# Mutating a minibinder against the sulfurtransferase GlpE

The starting design is a 69-residue minibinder that lays two helices against the thiosulfate sulfurtransferase GlpE from the Bacteroidota/Chlorobiota group. All structures and binding effects here come from computation, not experiment.

Target sequence: MPKTFHELCDEVKVNVSECSVADVMDMIKNKEDFIMIDIREESEFKKGNIVNSVHLGKGILERDIHLLADSHDKKLVLYCGGGYRSILSADNLRKMGYTNVHSMIGGWKGWNASGGEINGEF

Starting binder: SFDELEDLVVKTLQKINREGLKIIGKEVKDKDLATILSLILTKEIHKIQRILKEKIRAEKRKAEKKNGN

In silico complex, binder last:
């Protein structure tokens, strides 16, 4: 039986570490060493993005992550629009041996709803 | 204070990263090159941030030791 996108994400989610927008804001407040990655399409990133995030689109993430993370235990927080695409991406990095990868629940929409600091527009 | 200095270092390096990413995105026409430069810049900024935070924390420990903490 074919799976919907959300069914696939729900299935994969059991292997993925997730964090809330509040968790990420606490990490920033506590000066934790992590990289926030916007995995959305370039056009989405250019319209608006989270302050201090770096763009590395879902389509090339696995190919190029080694240019960004200096070790496989580097803390990485992935976000997309709503927190679903990033679940799949986090699972792929986990399969590659990245041990400290987290998908942000709610993504760009959740960040904006919480009043988080952004570049550009929502 | 040492905590204020650490905060200043983090904010300063984050600002440098943001401005660098903005310049790369604006000035580098080759999309693949812009991506590579942006990723490497971000990696190096975080490396520098870690090094400077460690040095500040080491200086804090030395000051606390002198004061009998």
């Amino acid at each position: 039986m074919p799976k919907t996108f959300h069914e696939l994400c729900d299935e994969v989610k059991v292997n993925v570490s997730e964090c809330s927008v509040a968790d990420v804001m606490d990490m920033i407040k506590n000066k934790e060493d992590f990289i926030m990655i916007d995995i959305r399409e370039e056009s989405e990133f250019k319209k608006g993005n989270i302050v201090n995030s770096v763009h590395l689109g879902k389509g090339i993430l696995e190919r190029d992550i080694h240019l960004l993370a200096d070790s496989h235990d580097k803390k990485l927080v992935l976000y997309c629009g709503g927190g679903y695409r990033s679940i799949l991406s986090a699972d792929n990095l986990r399969k590659m041996g990245y041990t400290n990868v987290h998908s942000m629940i709610g993504g760009w929409k959740g960040w904006n709803a919480s009043g988080g600091e952004i570049n550009g527009e929502f | 204070s040492f905590d204020e200095l650490e905060d200043l270092v983090v904010k300063t390096l984050q600002k440098i990263n943001r401005e660098g990413l903005k310049i790369i995105g604006k000035e580098v026409k080759d999309k693949d090159l812009a991506t590579i430069l942006s990723l490497i810049l971000t990696k190096e900024i975080h490396k520098i941030q870690r090094i400077l935070k460690e040095k500040i924390r080491a200086e804090k420990r030395k000051a606390e030791k002198k004061n009998g903490n």

The binder's first helix touches target K31 and N52. Its second rests I36, L39, T42 and K43 on a hydrophobic patch formed by target V54, L56, L67 and L68, with salt bridges on either side.

## 1. R18W + L39S + H46N

What would you expect R18W + L39S + H46N to do to binding?

Prediction: Probably weaken it greatly.

Binder R18 starts out hydrogen-bonded to target N52, L39 against three target leucines, and H46 against target I35. The mutant cannot be placed reliably, and no single mutation can be blamed.

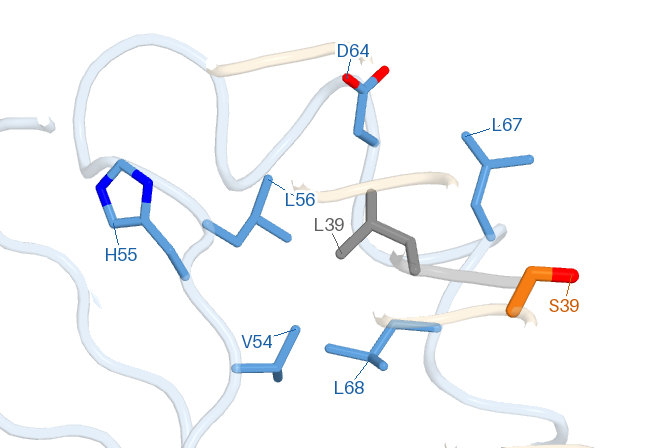
L39S overlaid on the earlier pose, with the old side chain gray, the new one orange and target residues, including L56, L67 and L68, blue. Only one of the repeated predictions is pictured each time, with dashes for its possible hydrogen bonds; the text goes by what most predictions agree on, which may be fewer bonds.

## 2. K53L

Would K53L make a stronger or a weaker candidate?

Prediction: Stronger, it seems.

This second-helix lysine hydrogen-bonds to the backbone of target K31, a residue that leucine only grazes. However, binder D7 gains a salt bridge to that lysine, and binder R50 meets target D33. Removing a positive charge near target K31 may help. K53L is kept.

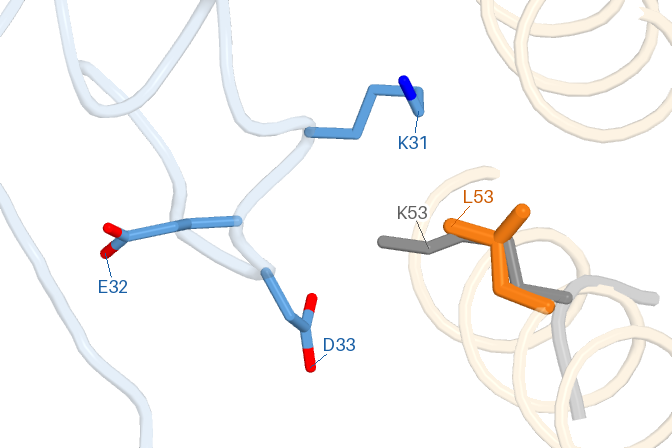
K53L beside target K31, E32 and D33.

## 3. E6R + L39A

True or false: E6R + L39A would outperform the best design so far.

Prediction: False, it would fall far short.

No dependable pose emerges. Alanine may be too small to replace binder L39 among the target leucines, while arginine at position 6 could repel target K31.

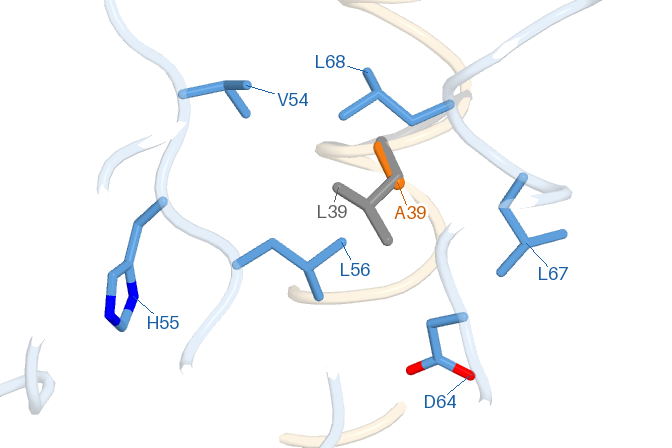
L39A overlaid on the earlier pose, near target L56, L67 and L68.

## 4. K43V

Is K43V a gain or a loss for binding?

Prediction: Seemingly a large loss.

Binder K43 lies along target L67, L68 and D70, and with valine the binder's placement becomes uncertain. A short, branched side chain probably lacks both the reach to cover the leucines and the charge to complement the aspartate.

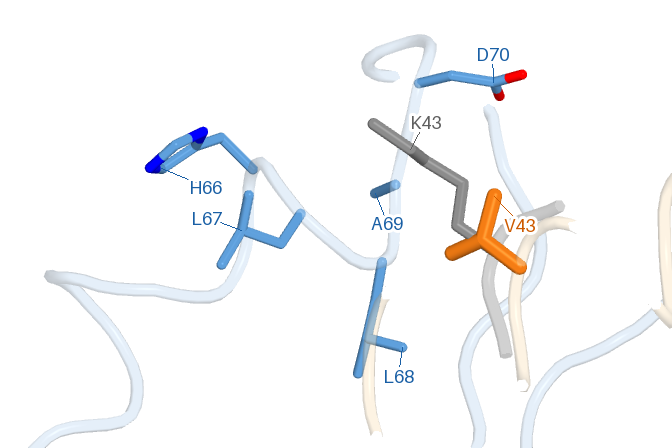
K43V beside target L67, L68 and D70.

## 5. L39I + I40L

Does L39I + I40L favor binding or disfavor it?

Prediction: Strongly disfavors it.

Both original residues touch target L67, and exchanging them leaves no convincing pose. Since the pair stays equally hydrophobic, side-chain shape is the likelier cause.

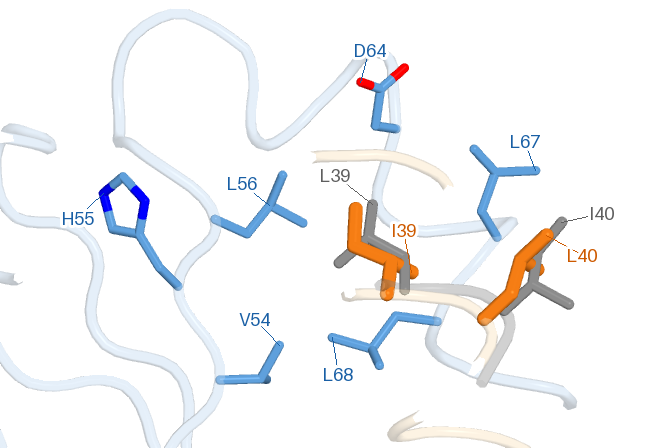
L39I + I40L near target L56, L67 and L68.

## 6. Q14D

Does the binder bind better with Q14D?

Prediction: No, worse.

On the first helix, Q14 touches target N52 and hydrogen-bonds to it. Aspartate keeps the contact but loses the bond, perhaps because it is shorter and has no donor group.

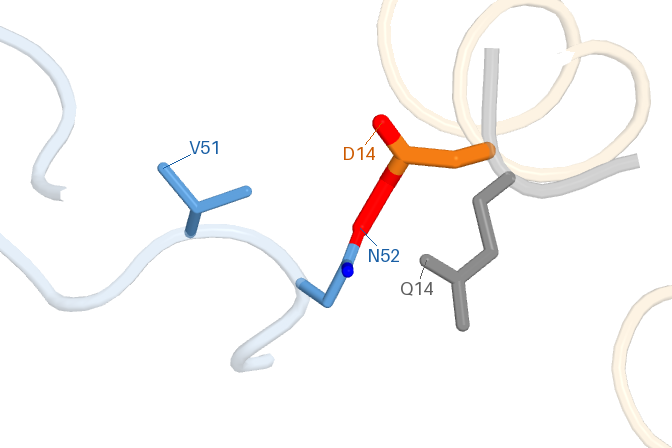
Q14D beside target V51 and N52.

## 7. L39Q + K47F

How would you expect L39Q + K47F to affect binding?

Prediction: Probably weaken it sharply.

The mutant has no trustworthy pose. Binder K47 only brushes target D70, whereas L39 sits in the hydrophobic patch, so the polar glutamine is a plausible but unproven cause.

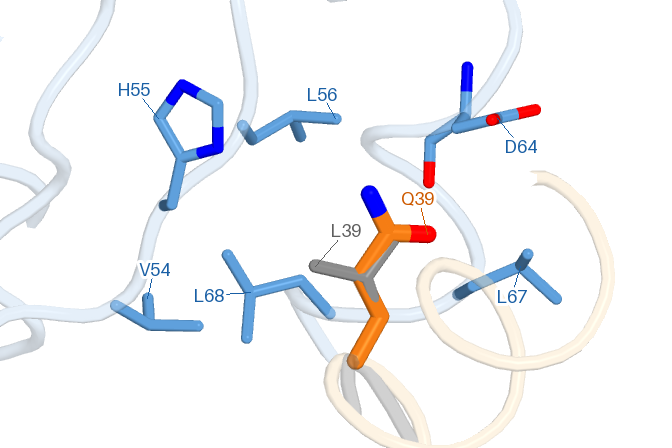
L39Q overlaid on the earlier pose, near target L56, L67 and L68.

## 8. L21R + K43R

Is L21R + K43R a stronger or a weaker candidate?

Prediction: Stronger, apparently.

Binder L21 has no lasting contact, but arginine reaches target V54 and hydrogen-bonds to the backbone of target S53. Binder R43 stays against target L68 and D70 and bonds to the backbone of L67. Together these gains may outweigh the hydrogen bond that binder Q14 loses. Both mutations are kept.

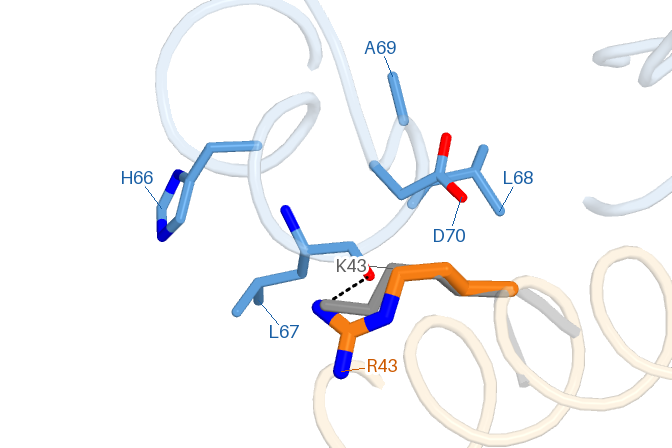
K43R beside target L67, L68 and D70.

## 9. V10Q + I36L + L39W

True or false: V10Q + I36L + L39W would beat the best design so far.

Prediction: False, it would do much worse.

Binder Q10 and W39 add hydrogen bonds to the backbone of target K31 and H55, respectively, and position 36 still touches target L67. Yet binder Q14, R21 and R43 each lose an interaction, possibly because the bulky tryptophan shifts the helices.

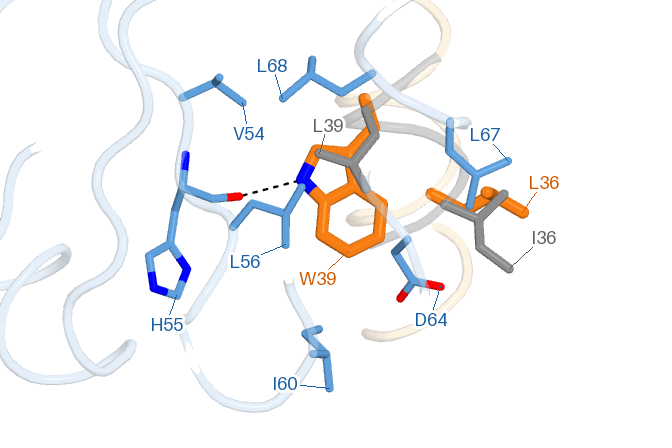
I36L + L39W near target H55, L56, I60 and L67.

## 10. K47M + L53T

Would you call K47M + L53T a gain or a loss?

Prediction: Seemingly a heavy loss.

Binder K47 and L53 only skim target D70 and K31, respectively, yet the mutant cannot be positioned with confidence. These light contacts do not explain the result.

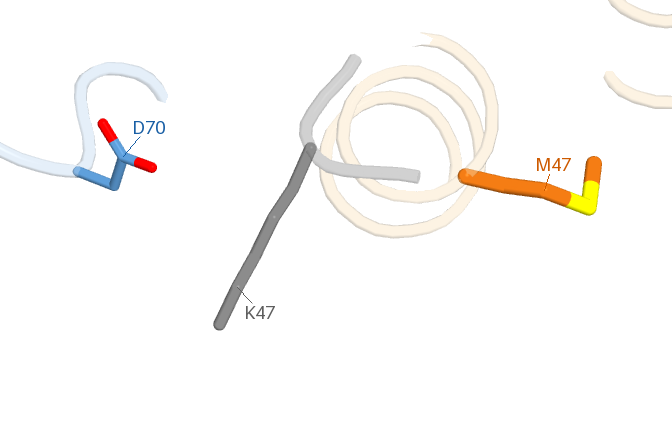
K47M overlaid on the earlier pose, near target D70.

## 11. E6M + I36K + G68N

Is binding favored or disfavored by E6M + I36K + G68N?

Prediction: Favored.

Binder positions 6 and 36 still rest on target K31 and L67, respectively, and position 68 remains without a steady partner. Binder L39 now also touches target D64, and binder D32 gains a salt bridge to target R63, though it nears the like-charged D64. All three mutations carry forward.

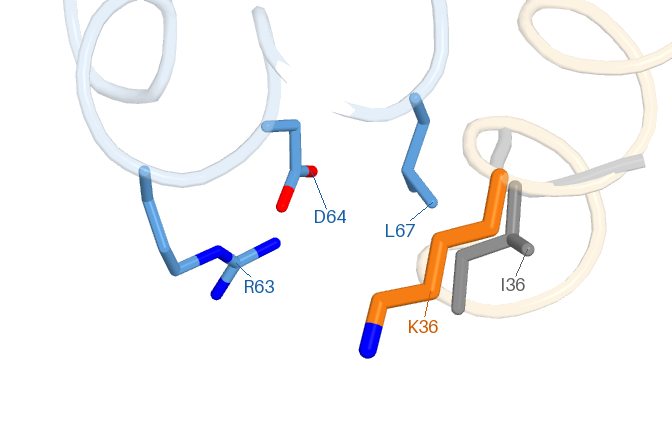
I36K beside target R63, D64 and L67.

## 12. R18N + I40M + T42L

Does R18N + I40M + T42L improve binding?

Prediction: No, it makes it far worse.

Shortening binder R18 removes its hydrogen bond to target N52. Binder M40 and L42 keep their predecessors' hydrophobic partners, but R21, L39 and H46 each lose an interaction. The missing bond, altered packing or both could be responsible.

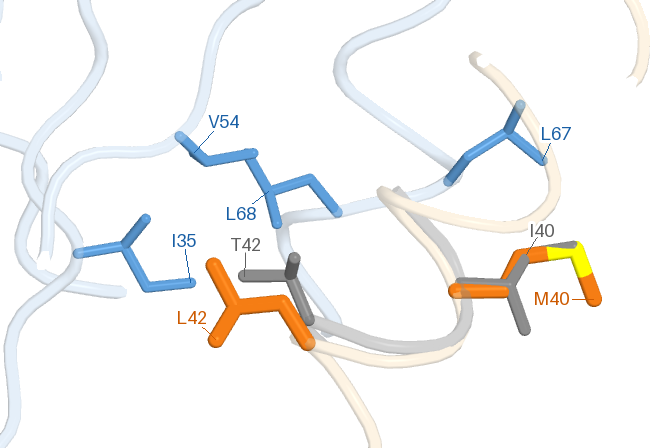
I40M + T42L near target I35, V54, L67 and L68.

## 13. D32Y + L39W

What, if anything, should D32Y + L39W do to binding?

Prediction: Probably weaken it severely.

Tyrosine gives up the salt bridge to target R63. Tryptophan again reaches target H55 and I60 while leaving L68, and binder R21 and R43 lose their original backbone bonds, although R43 finds another at target H66. The recurring disruption suggests crowding.

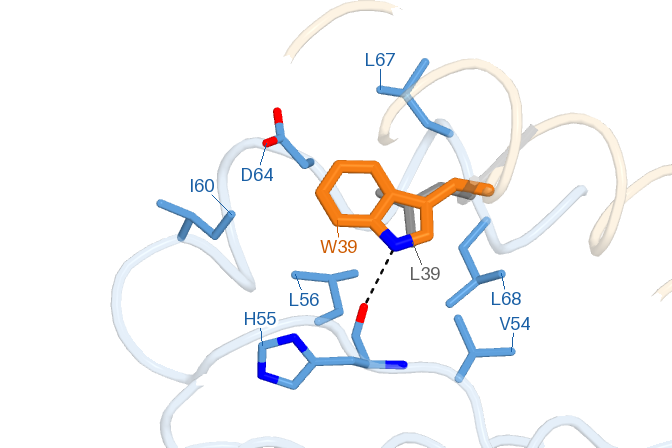
L39W beside target H55, L56, I60 and L67.

## 14. M6E

Would M6E give a stronger or a weaker binder?

Prediction: Weaker, it seems.

This reversal isolates one mutation from mutant 11 and supports a contribution from methionine. Either residue touches target K31, but with glutamate, binder L53 leaves that lysine and binder L39 leaves target D64. Nonpolar packing may matter more here than an opposite charge.

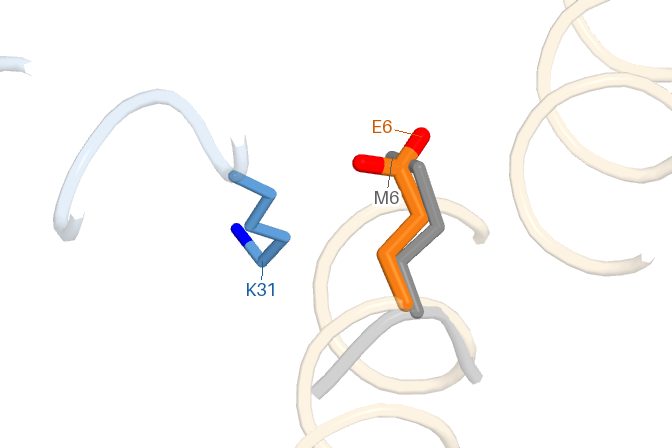
M6E beside target K31.

## 15. L39N

True or false: L39N would outperform the best design so far.

Prediction: False, it would trail by a wide margin.

Asparagine keeps target L67 and L68 but loses L56 and D64, and binder R21 loses its backbone bond. Although close to leucine in size, the polar amide probably suits this greasy patch poorly.

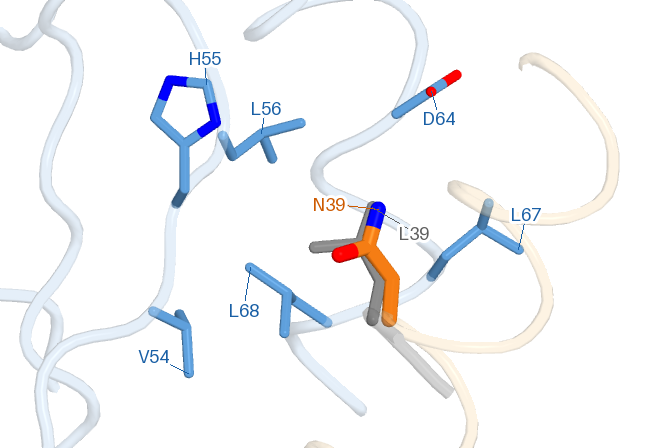
L39N near target L56, D64, L67 and L68.

## 16. L39V

Is L39V a gain or a loss, in your view?

Prediction: Seemingly neither; a wash.

Valine no longer reaches target D64 but still meets all three target leucines, suggesting that these nonpolar contacts matter most. The best design so far keeps L39.

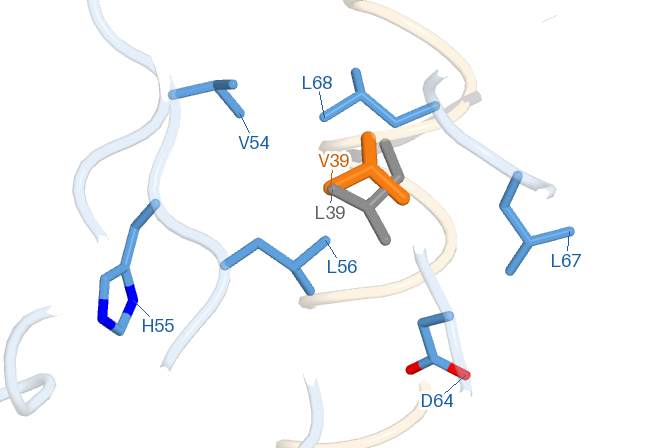
L39V near target L56, D64, L67 and L68.

## 17. M6E + G25Y + L39I

Does M6E + G25Y + L39I favor or disfavor binding?

Prediction: Disfavors it.

Binder I39 retains leucine's partners, E6 stays on target K31, and Y25 gives the first helix a new contact with target F122. M6E is unfavorable alone and may account for the decline, leaving the other two effects unresolved.

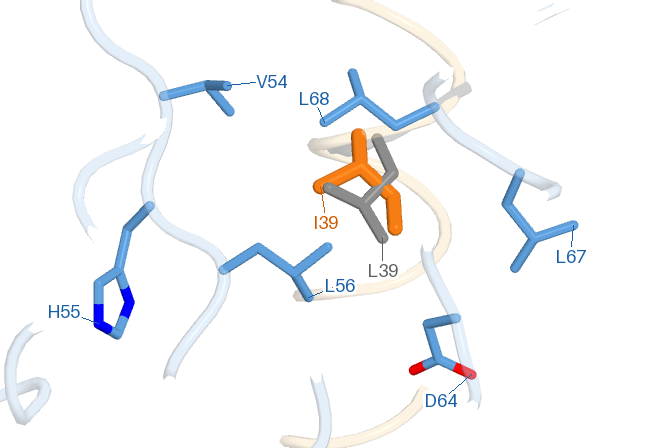
L39I near target L56, D64, L67 and L68.

## 18. H46R

Does the binder hold the target better with H46R?

Prediction: No, worse.

Like histidine, arginine touches target I35 and bonds to the backbone of target F34. It adds a backbone bond to target N52, but binder R21 slips off target V54. Accommodating the longer side chain may cost more than the bond returns.

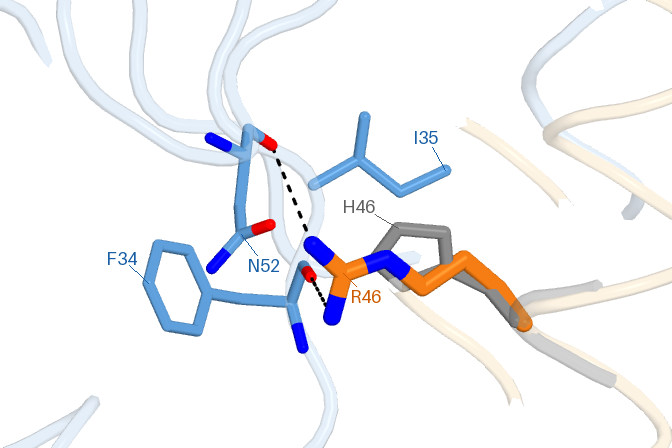
H46R beside target F34, I35 and N52.

## The best design and what GlpE wants

Mutant 11 is the best overall, predicted to bind far better than the start. It carries E6M + L21R + I36K + K43R + K53L + G68N.

Final binder: SFDELMDLVVKTLQKINREGRKIIGKEVKDKDLATKLSLILTREIHKIQRILLEKIRAEKRKAEKKNNN

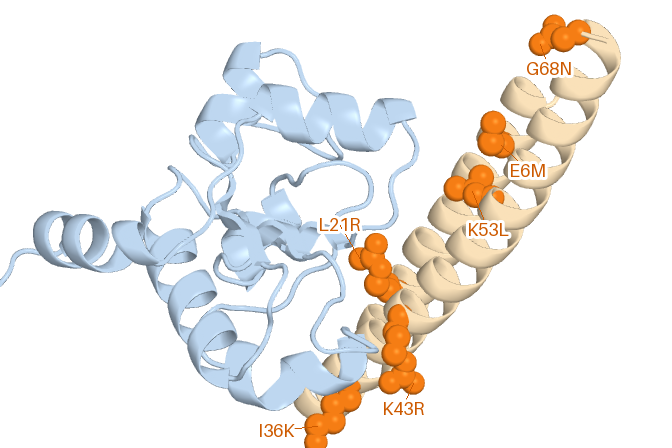
The final complex, with the target pale blue, the binder pale orange and side chains that differ from the start as orange spheres.

The predictions favor a modest aliphatic side chain at binder position 39, leucine or valine, against target L56, L67 and L68. Around it they favor hydrogen bonds to the target backbone, from H46 and the jointly introduced R21 and R43. Near target K31, they prefer nonpolar M6 and L53 on the binder. The favored design also keeps binder Q14 and R18 at target N52, and salt bridges from binder D7, K31, D32 and R50 to target K31, E42, R63 and D33, respectively.

On the binder, the predictions argue against asparagine at 39, valine at 43, aspartate at 14, glutamate at 6 and arginine at 46. Alanine, serine, glutamine, tryptophan and even isoleucine at 39 also fare poorly, though only ever alongside other mutations. Extra contacts alone are not enough: several mutants gain them, disturb existing ones and are predicted to bind less well.